The binder covers a mostly helical surface on the DUF86 domain-containing protein of Candidatus Magasanikbacteria, where hydrophobic side chains lie among polar and charged ones. Every structure and binding effect here is computed, not measured.

Target: MKKVRMVSVLLQDILVSCELIYDYINGLDYKDFLGSIKAQDCVNRRIEIIGEIVKSLPTMLRTEHPEIPWKSISGMRDILIHEYYHVDLALSWNVCQVEIPKLERLIKKIQKKIDSDNK

Starting binder: MSNLTEKELKYEIKKPLSEILYSITEAINMLNEEIKAGGENKEIEEMVEELEDIHTEILDIVFSL

Folding the sequences together gives this model.
């Protein structure tokens, strides 16, 4: 039971970060995002946290759910941190618009499956 | 097999791939606005999911550069 509870907490932390991203970009279009260092920093921080959580998930969970693009999610974090280049704001925006809603939907499906598989 | 340096190749193709990602994002946003205005539409929702998967595949290529 400790393994299932730990995974559920980590998945919930991913969902919390998704909700925070939505809050940070609420009401912004792309031009607004480009002009808001605050929104940029907040979003990028949450993408970093999501990538960290994914790396903490058990390998078996990632193997059991190939529909989730685990490599791409981890790569988002590494690109935003690793570069001496300017942060690619277009890439961050596209992640928020497409990848984050997709991830949220898939993580919710996993949580529902865990809840139904309790015995 | 000797090509341009890996760094040069990554630089050359990142911009057009980013432009493709942006175009897919705009298409997804337009489809989601249609769902919001017209209510649930299973065919449009399936198109969104297909475009999301393509977006992820292209993003994976960008991250592999």
């Amino acid at each position: 039971m400790k393994k299932v509870r730990m995974v559920s907490v980590l998945l919930q932390d991913i969902l919390v970060s998704c909700e925070l991203i939505y809050d940070y970009i609420n009401g912004l279009d792309y031009k607004d995002f480009l002009g808001s260092i605050k929104a940029q920093d907040c979003v990028n921080r949450r993408i970093e946290i999501i990538g960290e959580i994914v790396k903490s998930l058990p390998t078996m969970l990632r193997t059991e759910h190939p529909e989730i693009p685990w490599k791409s999610i981890s790569g988002m974090r590494d690109i935003l941190i690793h570069e001496y280049y300017h942060v690619d704001l277009a890439l961050s925006w596209n992640v928020c618009q497409v990848e984050i809603p997709k991830l949220e939907r898939l993580i919710k499906k996993i949580q529902k499956k865990i809840d139904s598989d309790n015995k | 097999m000797s090509n341009l340096t890996e760094k040069e190749l990554k630089y050359e193709i990142k911009k057009p791939l980013s432009e493709i990602l942006y175009s897919i994002t705009e298409a997804i946003n337009m489809l989601n606005e249609e769902i919001k205005a017209g209510g649930e539409n299973k065919e449009i929702e399936e198109m969104v999911e297909e475009l999301e998967d393509i977006h992820t595949e292209i993003l994976d290529i960008v991250f592999s550069l």

The 65-residue binder uses two helices. On the first, Y22 meets target Y30, and T25 hydrogen-bonds to target N94. On the second, E52 and D53 form salt bridges with target R105 and K102, while L59 and F63 supply hydrophobic packing. Each design mutates the best binder so far and is compared with it.

Would a design with K7→W, Y22→L and T56→N be preferred over the starting binder? No, the start is predicted to bind better and stays. N56 gains a hydrogen bond to target S72 but lacks threonine's bonds to target E99 and K102, perhaps a poor trade. L22 still reaches target Y30, and position 7 makes no steady contact either way.

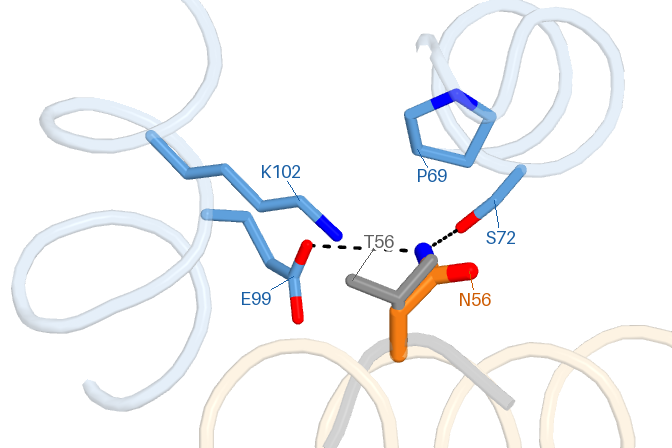
T56→N near target P69, S72, E99 and K102, with the old side chain gray, the new one orange and the target blue. Only one of the repeated predictions is pictured each time, with dashes for its possible hydrogen bonds; the text counts only contacts that most of the models share.

Do E49→A, L59→H and D60→S weaken or strengthen the grip? They weaken it greatly in the prediction and are dropped. On the second helix, S60 keeps the hydrogen bond to target S72, and A49 loses only a glancing contact with target R105. H59 trades target L91 for M76, and its polar ring may suit these hydrophobic neighbours poorly.

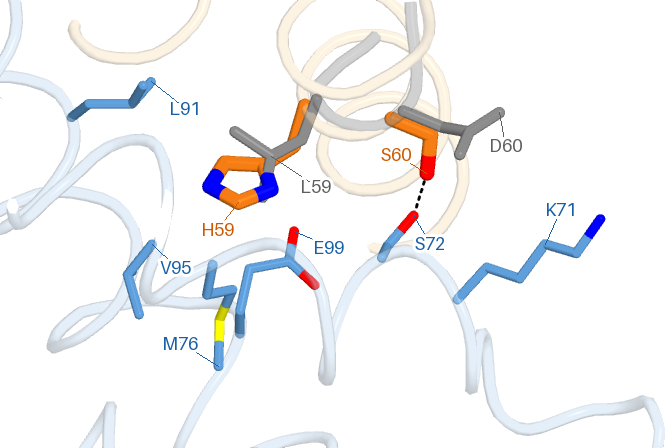
L59→H and D60→S near target S72, M76, L91 and E99.

Which way does binding move with L21→F and L59→V? Sharply downward in the prediction, so neither is kept. No reliable complex emerges to explain why. L21, on the first helix, only grazes target L91 and N94, yet a ring might crowd them; valine may be too short to replace leucine against target L91 and E99.

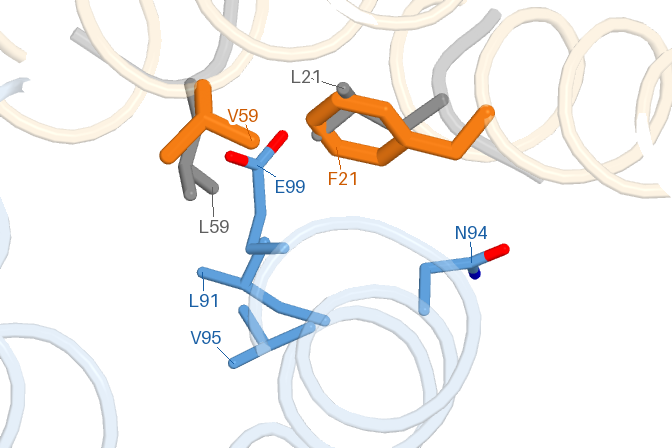
L59→V and L21→F near target L91, N94, V95 and E99.

Do E52→D, L59→F and F63→Y sacrifice binding strength? Yes, the predicted loss is large, and they are discarded. The binder's placement becomes uncertain. Possibly the shorter acid reaches target V98 and K102 less well, or the bulkier residues at 59 and 63 do not fit.

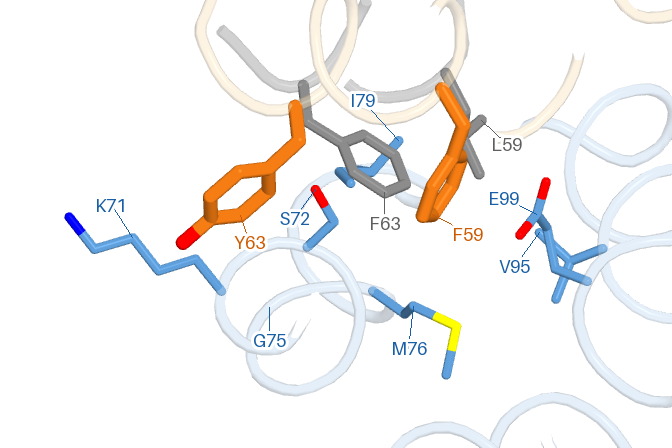
L59→F and F63→Y near target S72, G75, M76, I79 and E99.

Do L21→E, N29→V and D60→R make the binder stickier? No, it is predicted to be far less sticky, and the start stands. Without a dependable model, the causes are guesses: E21 brings charge near target L91, and R60 replaces the acid bonded to target S72. N29 only brushes target Q97 to begin with.

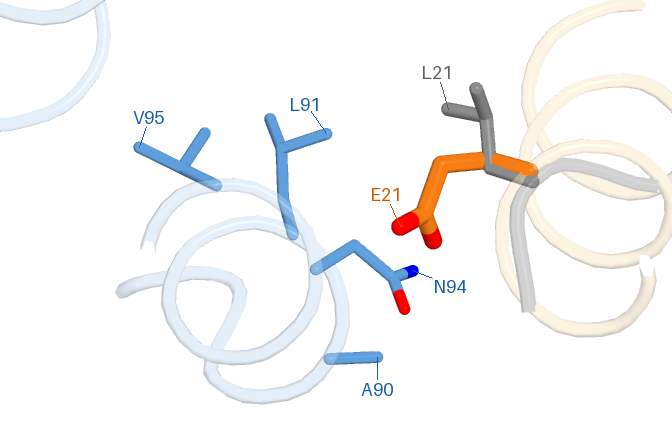
L21→E, laid onto the earlier design's pose, near target A90, L91, N94 and V95.

Would Y22→K with L59→E be preferred over the best design so far? No, the start is predicted to bind far better and remains. The variant finds no convincing position. Both mutations put charges where side chains pack, and E59 might be repelled by target E99.

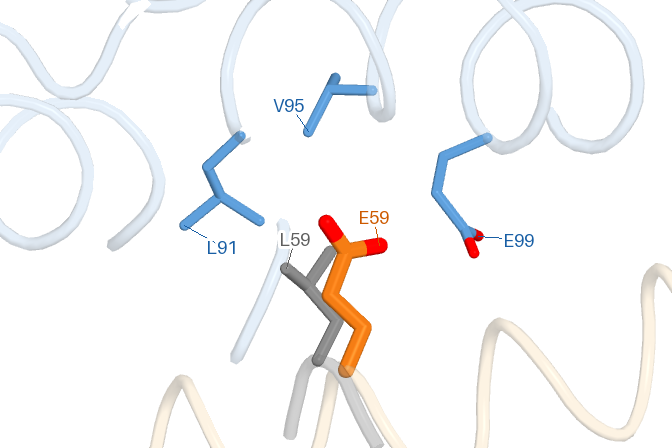
L59→E near target L91, V95 and E99.

Does S18→A weaken or strengthen the grip? It is predicted to strengthen it, and A18 is carried forward. On the first helix, serine grazes target D88 and N94; alanine lightly touches target V87, A90, L91 and N94. Binder Y11 now packs against target V87 and binder Y22 against target W93, though L59 leaves target L91. Alanine favors helices and lacks a hydroxyl, which may help this helix settle against a largely nonpolar patch.

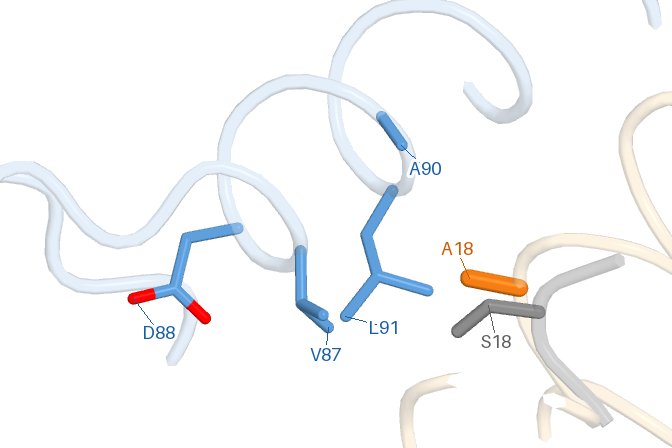
S18→A near target V87, D88, A90 and L91.

In which direction do L21→H, L59→R and F63→Y shift binding? Steeply downward, by prediction, so the A18 design stays. The complex cannot be modelled with confidence. Each mutation adds polarity to a packing residue, opposite target N94, E99 and M76 respectively. Any attraction between R59 and target E99 seems insufficient to compensate.

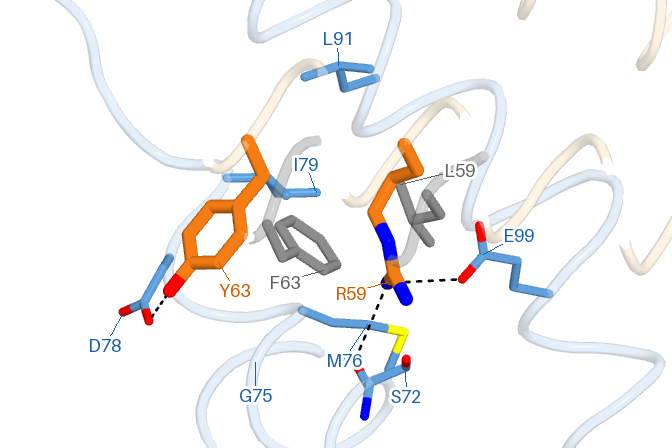
L59→R and F63→Y near target G75, M76, I79 and E99.

Do L21→Q, H55→V and F63→Y cost binding strength? Yes, a great deal in the prediction, and none is kept. Again there is no trustworthy arrangement to inspect. Valine cannot make the side-chain hydrogen bond that H55, on the second helix, offers target E99, but the other mutations could also be responsible.

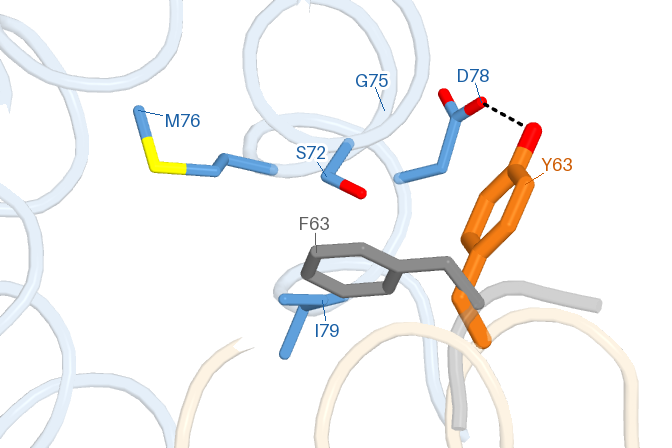
F63→Y near target S72, G75, M76 and I79.

Does F63→H make the binder stickier? No, it is predicted to be about equally sticky, so F63 stays. Histidine keeps the packing on target G75, M76 and I79, loses target S72 and hydrogen-bonds to the backbone of target G75. This site apparently tolerates a polar ring that finds a partner.

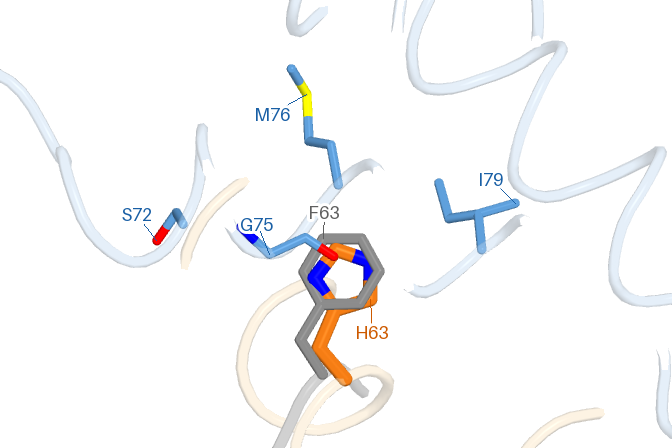
F63→H near target S72, G75, M76 and I79.

Would Y22→L with E40→D be preferred over the best design so far? No, neither design is predicted to bind better, and the pair is left behind. Leucine keeps target Y30 and exchanges target W93 for A90 and N94, suggesting that an aromatic ring is optional here. Position 40 lies in a loop without steady target contact.

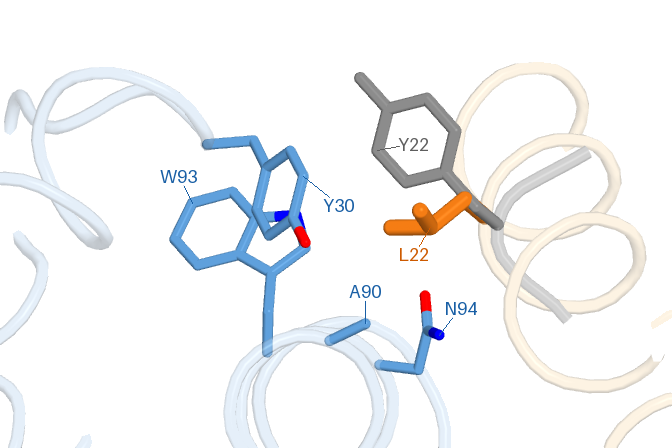
Y22→L near target Y30, A90, W93 and N94.

Do E52→L, H55→N and L59→T loosen or tighten the grip? They loosen it greatly in the prediction and are dropped. N55 hydrogen-bonds to target N94 and E99, but L52 cannot form the salt bridge to target R105, and both L52 and T59 merely skim the surface. The lost charge pairing and packing probably outweigh the added bonding.

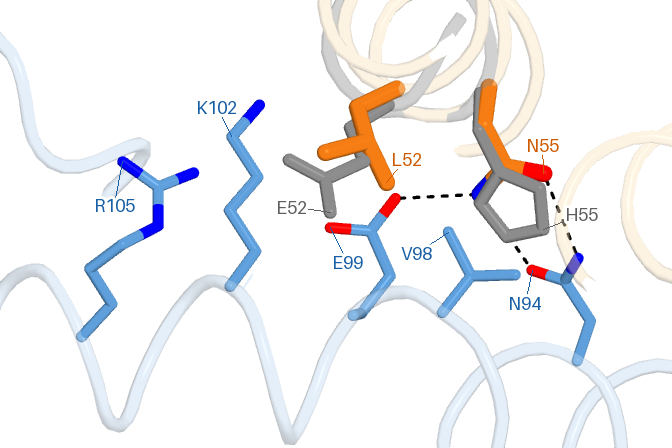
H55→N and E52→L near target N94, V98, E99, K102 and R105.

Which way does binding move with Y22→M and N29→T? Upward in the prediction, and both are carried forward. Flexible methionine keeps target Y30 and W93 and adds N94, while binder Y11 gains target Y84. T29 gives up a faint contact with target Q97. Either mutation could account for the gain.

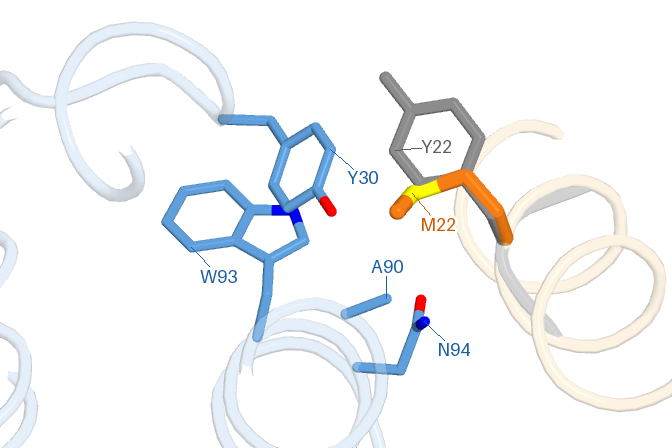
Y22→M near target Y30, A90, W93 and N94.

Do P16→E, E40→D and F63→I sacrifice binding strength? No, predicted strength improves, and all three are kept. I63 holds target S72, G75 and I79 but releases M76, which binder L59 now packs against; binder A18 settles onto target L91. Positions 16 and 40 make no steady target contact, though removing a proline may regularize the first helix. The credit cannot be divided.

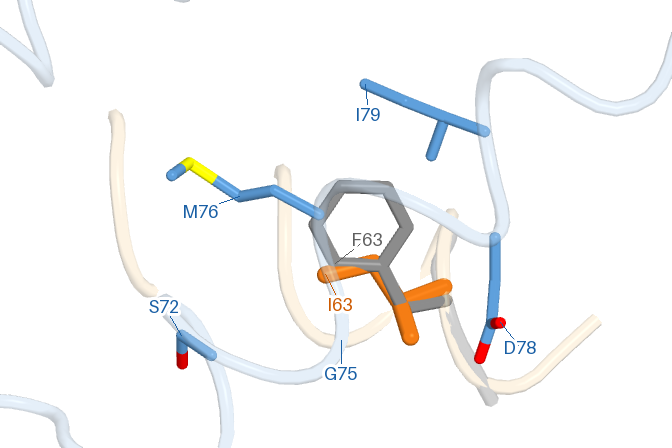
F63→I near target S72, G75, M76 and I79.

Do L59→G and V62→Q make the binder stickier? No, it is modelled as far less sticky, and both are discarded. Glycine loses all of leucine's packing on target M76, I79, V95 and E99, probably leaving a cavity. Polar Q62 only grazes target L91, where valine packs, and binder K14 loses its salt bridge to target D88.

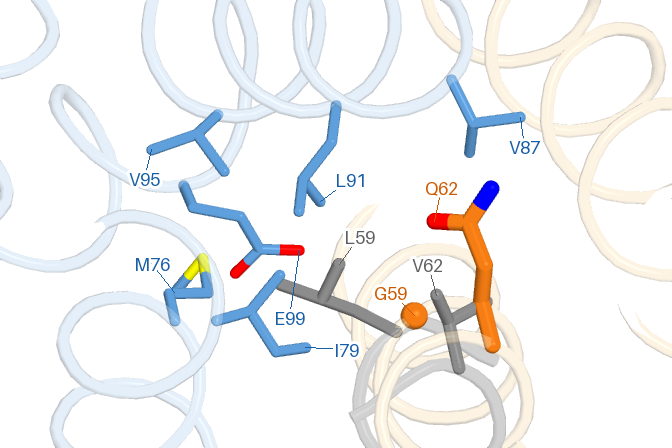
L59→G and V62→Q near target M76, I79, L91, V95 and E99.

Would Y11→M, M22→H and T56→H be preferred over the best design so far? No, the existing design is predicted to bind far better and stays. M11 loses target V87. H22 hydrogen-bonds to target N94 but loses W93. H56 still bonds to target E99 but not to K102, as with N56, hinting that threonine's link to that lysine matters.

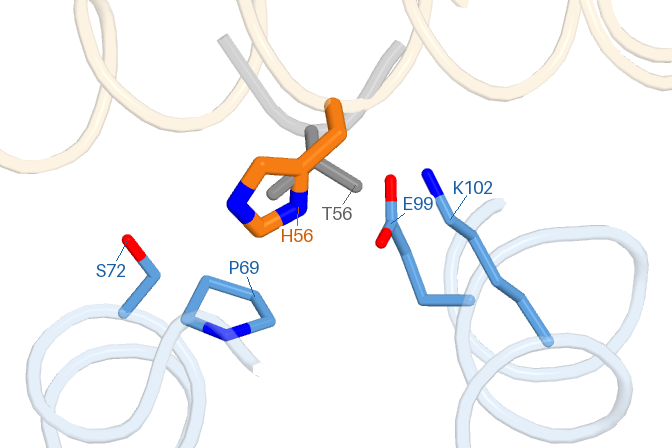
T56→H near target P69, S72, E99 and K102.

Do M22→A and E46→D weaken or strengthen the grip? Neither: the predicted grip is essentially unchanged, and they are not adopted. Alanine gives up target Y30 and W93 and barely reaches N94, while position 46, on the second helix, has no steady target contact. The contacts do not explain this tolerance; packing at 22 may contribute little.

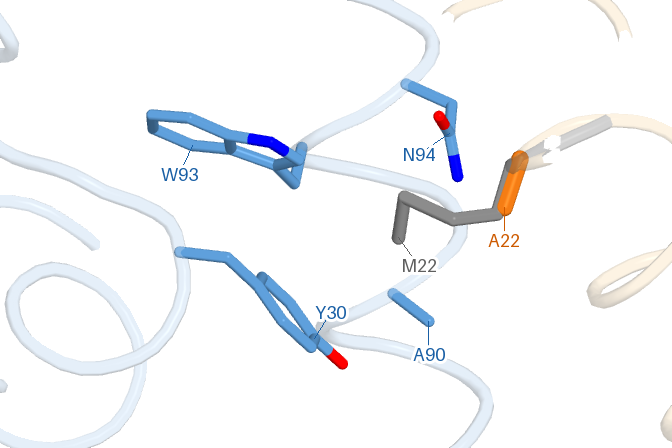
M22→A near target Y30, A90, W93 and N94.

In which direction do E52→D and I63→L shift binding? Downward in the prediction, so neither is kept. D52 retains the salt bridge to target R105 but loses packing on target V98 and K102, suggesting that glutamate's length is useful. L63 trades target I79 for M76, and binder L59 loses target V95, so shape at 63 may matter too.

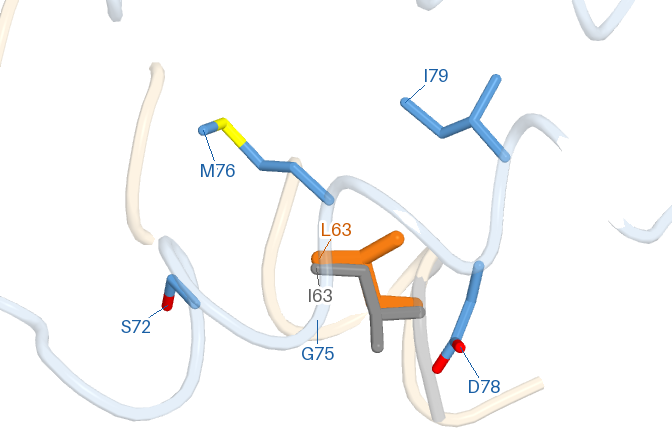
I63→L near target S72, G75, M76 and I79.

The best design overall carries P16→E, S18→A, Y22→M, N29→T, E40→D and F63→I. It is predicted to bind far better than the start, with a confidently modelled interface.

Final binder: MSNLTEKELKYEIKKELAEILMSITEAITMLNEEIKAGGDNKEIEEMVEELEDIHTEILDIVISL

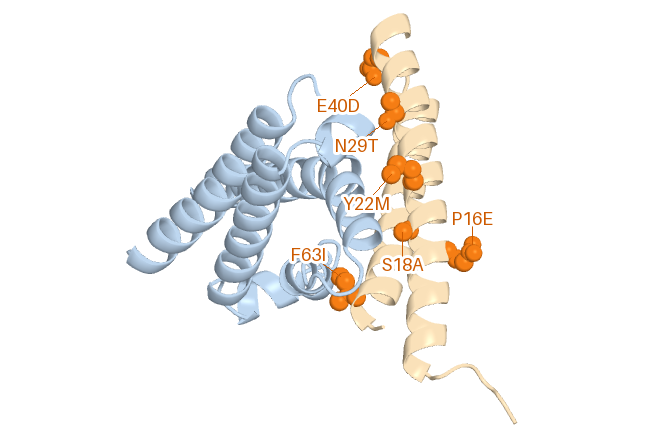
The final complex, with the target pale blue, the binder pale orange and side chains that differ from the start as orange spheres.

Against this target, the predictions favor a hydrophobic center with polar partners beside it. On the second helix, they favor leucine at 59, against target M76, I79, V95 and E99. Every design replacing it fares far worse, though always with other mutations. Nearby, they favor valine at 62 and isoleucine at 63; tyrosine at 63 appears only in much poorer designs. Toward target E99, K102 and R105, they favor keeping the long acid E52 and the hydrogen-bonding H55 and T56.

On the first helix, the predictions favor small, nonpolar alanine at 18 beside target L91, the only gain traced to a single mutation. They also favor keeping L21 and leaving proline out of position 16, though neither is tested alone. Position 22 accepts methionine, tyrosine, leucine or alanine. What they suggest avoiding is charge or a large change in size at 21 and 59, and any loss of the links to target K102 and R105.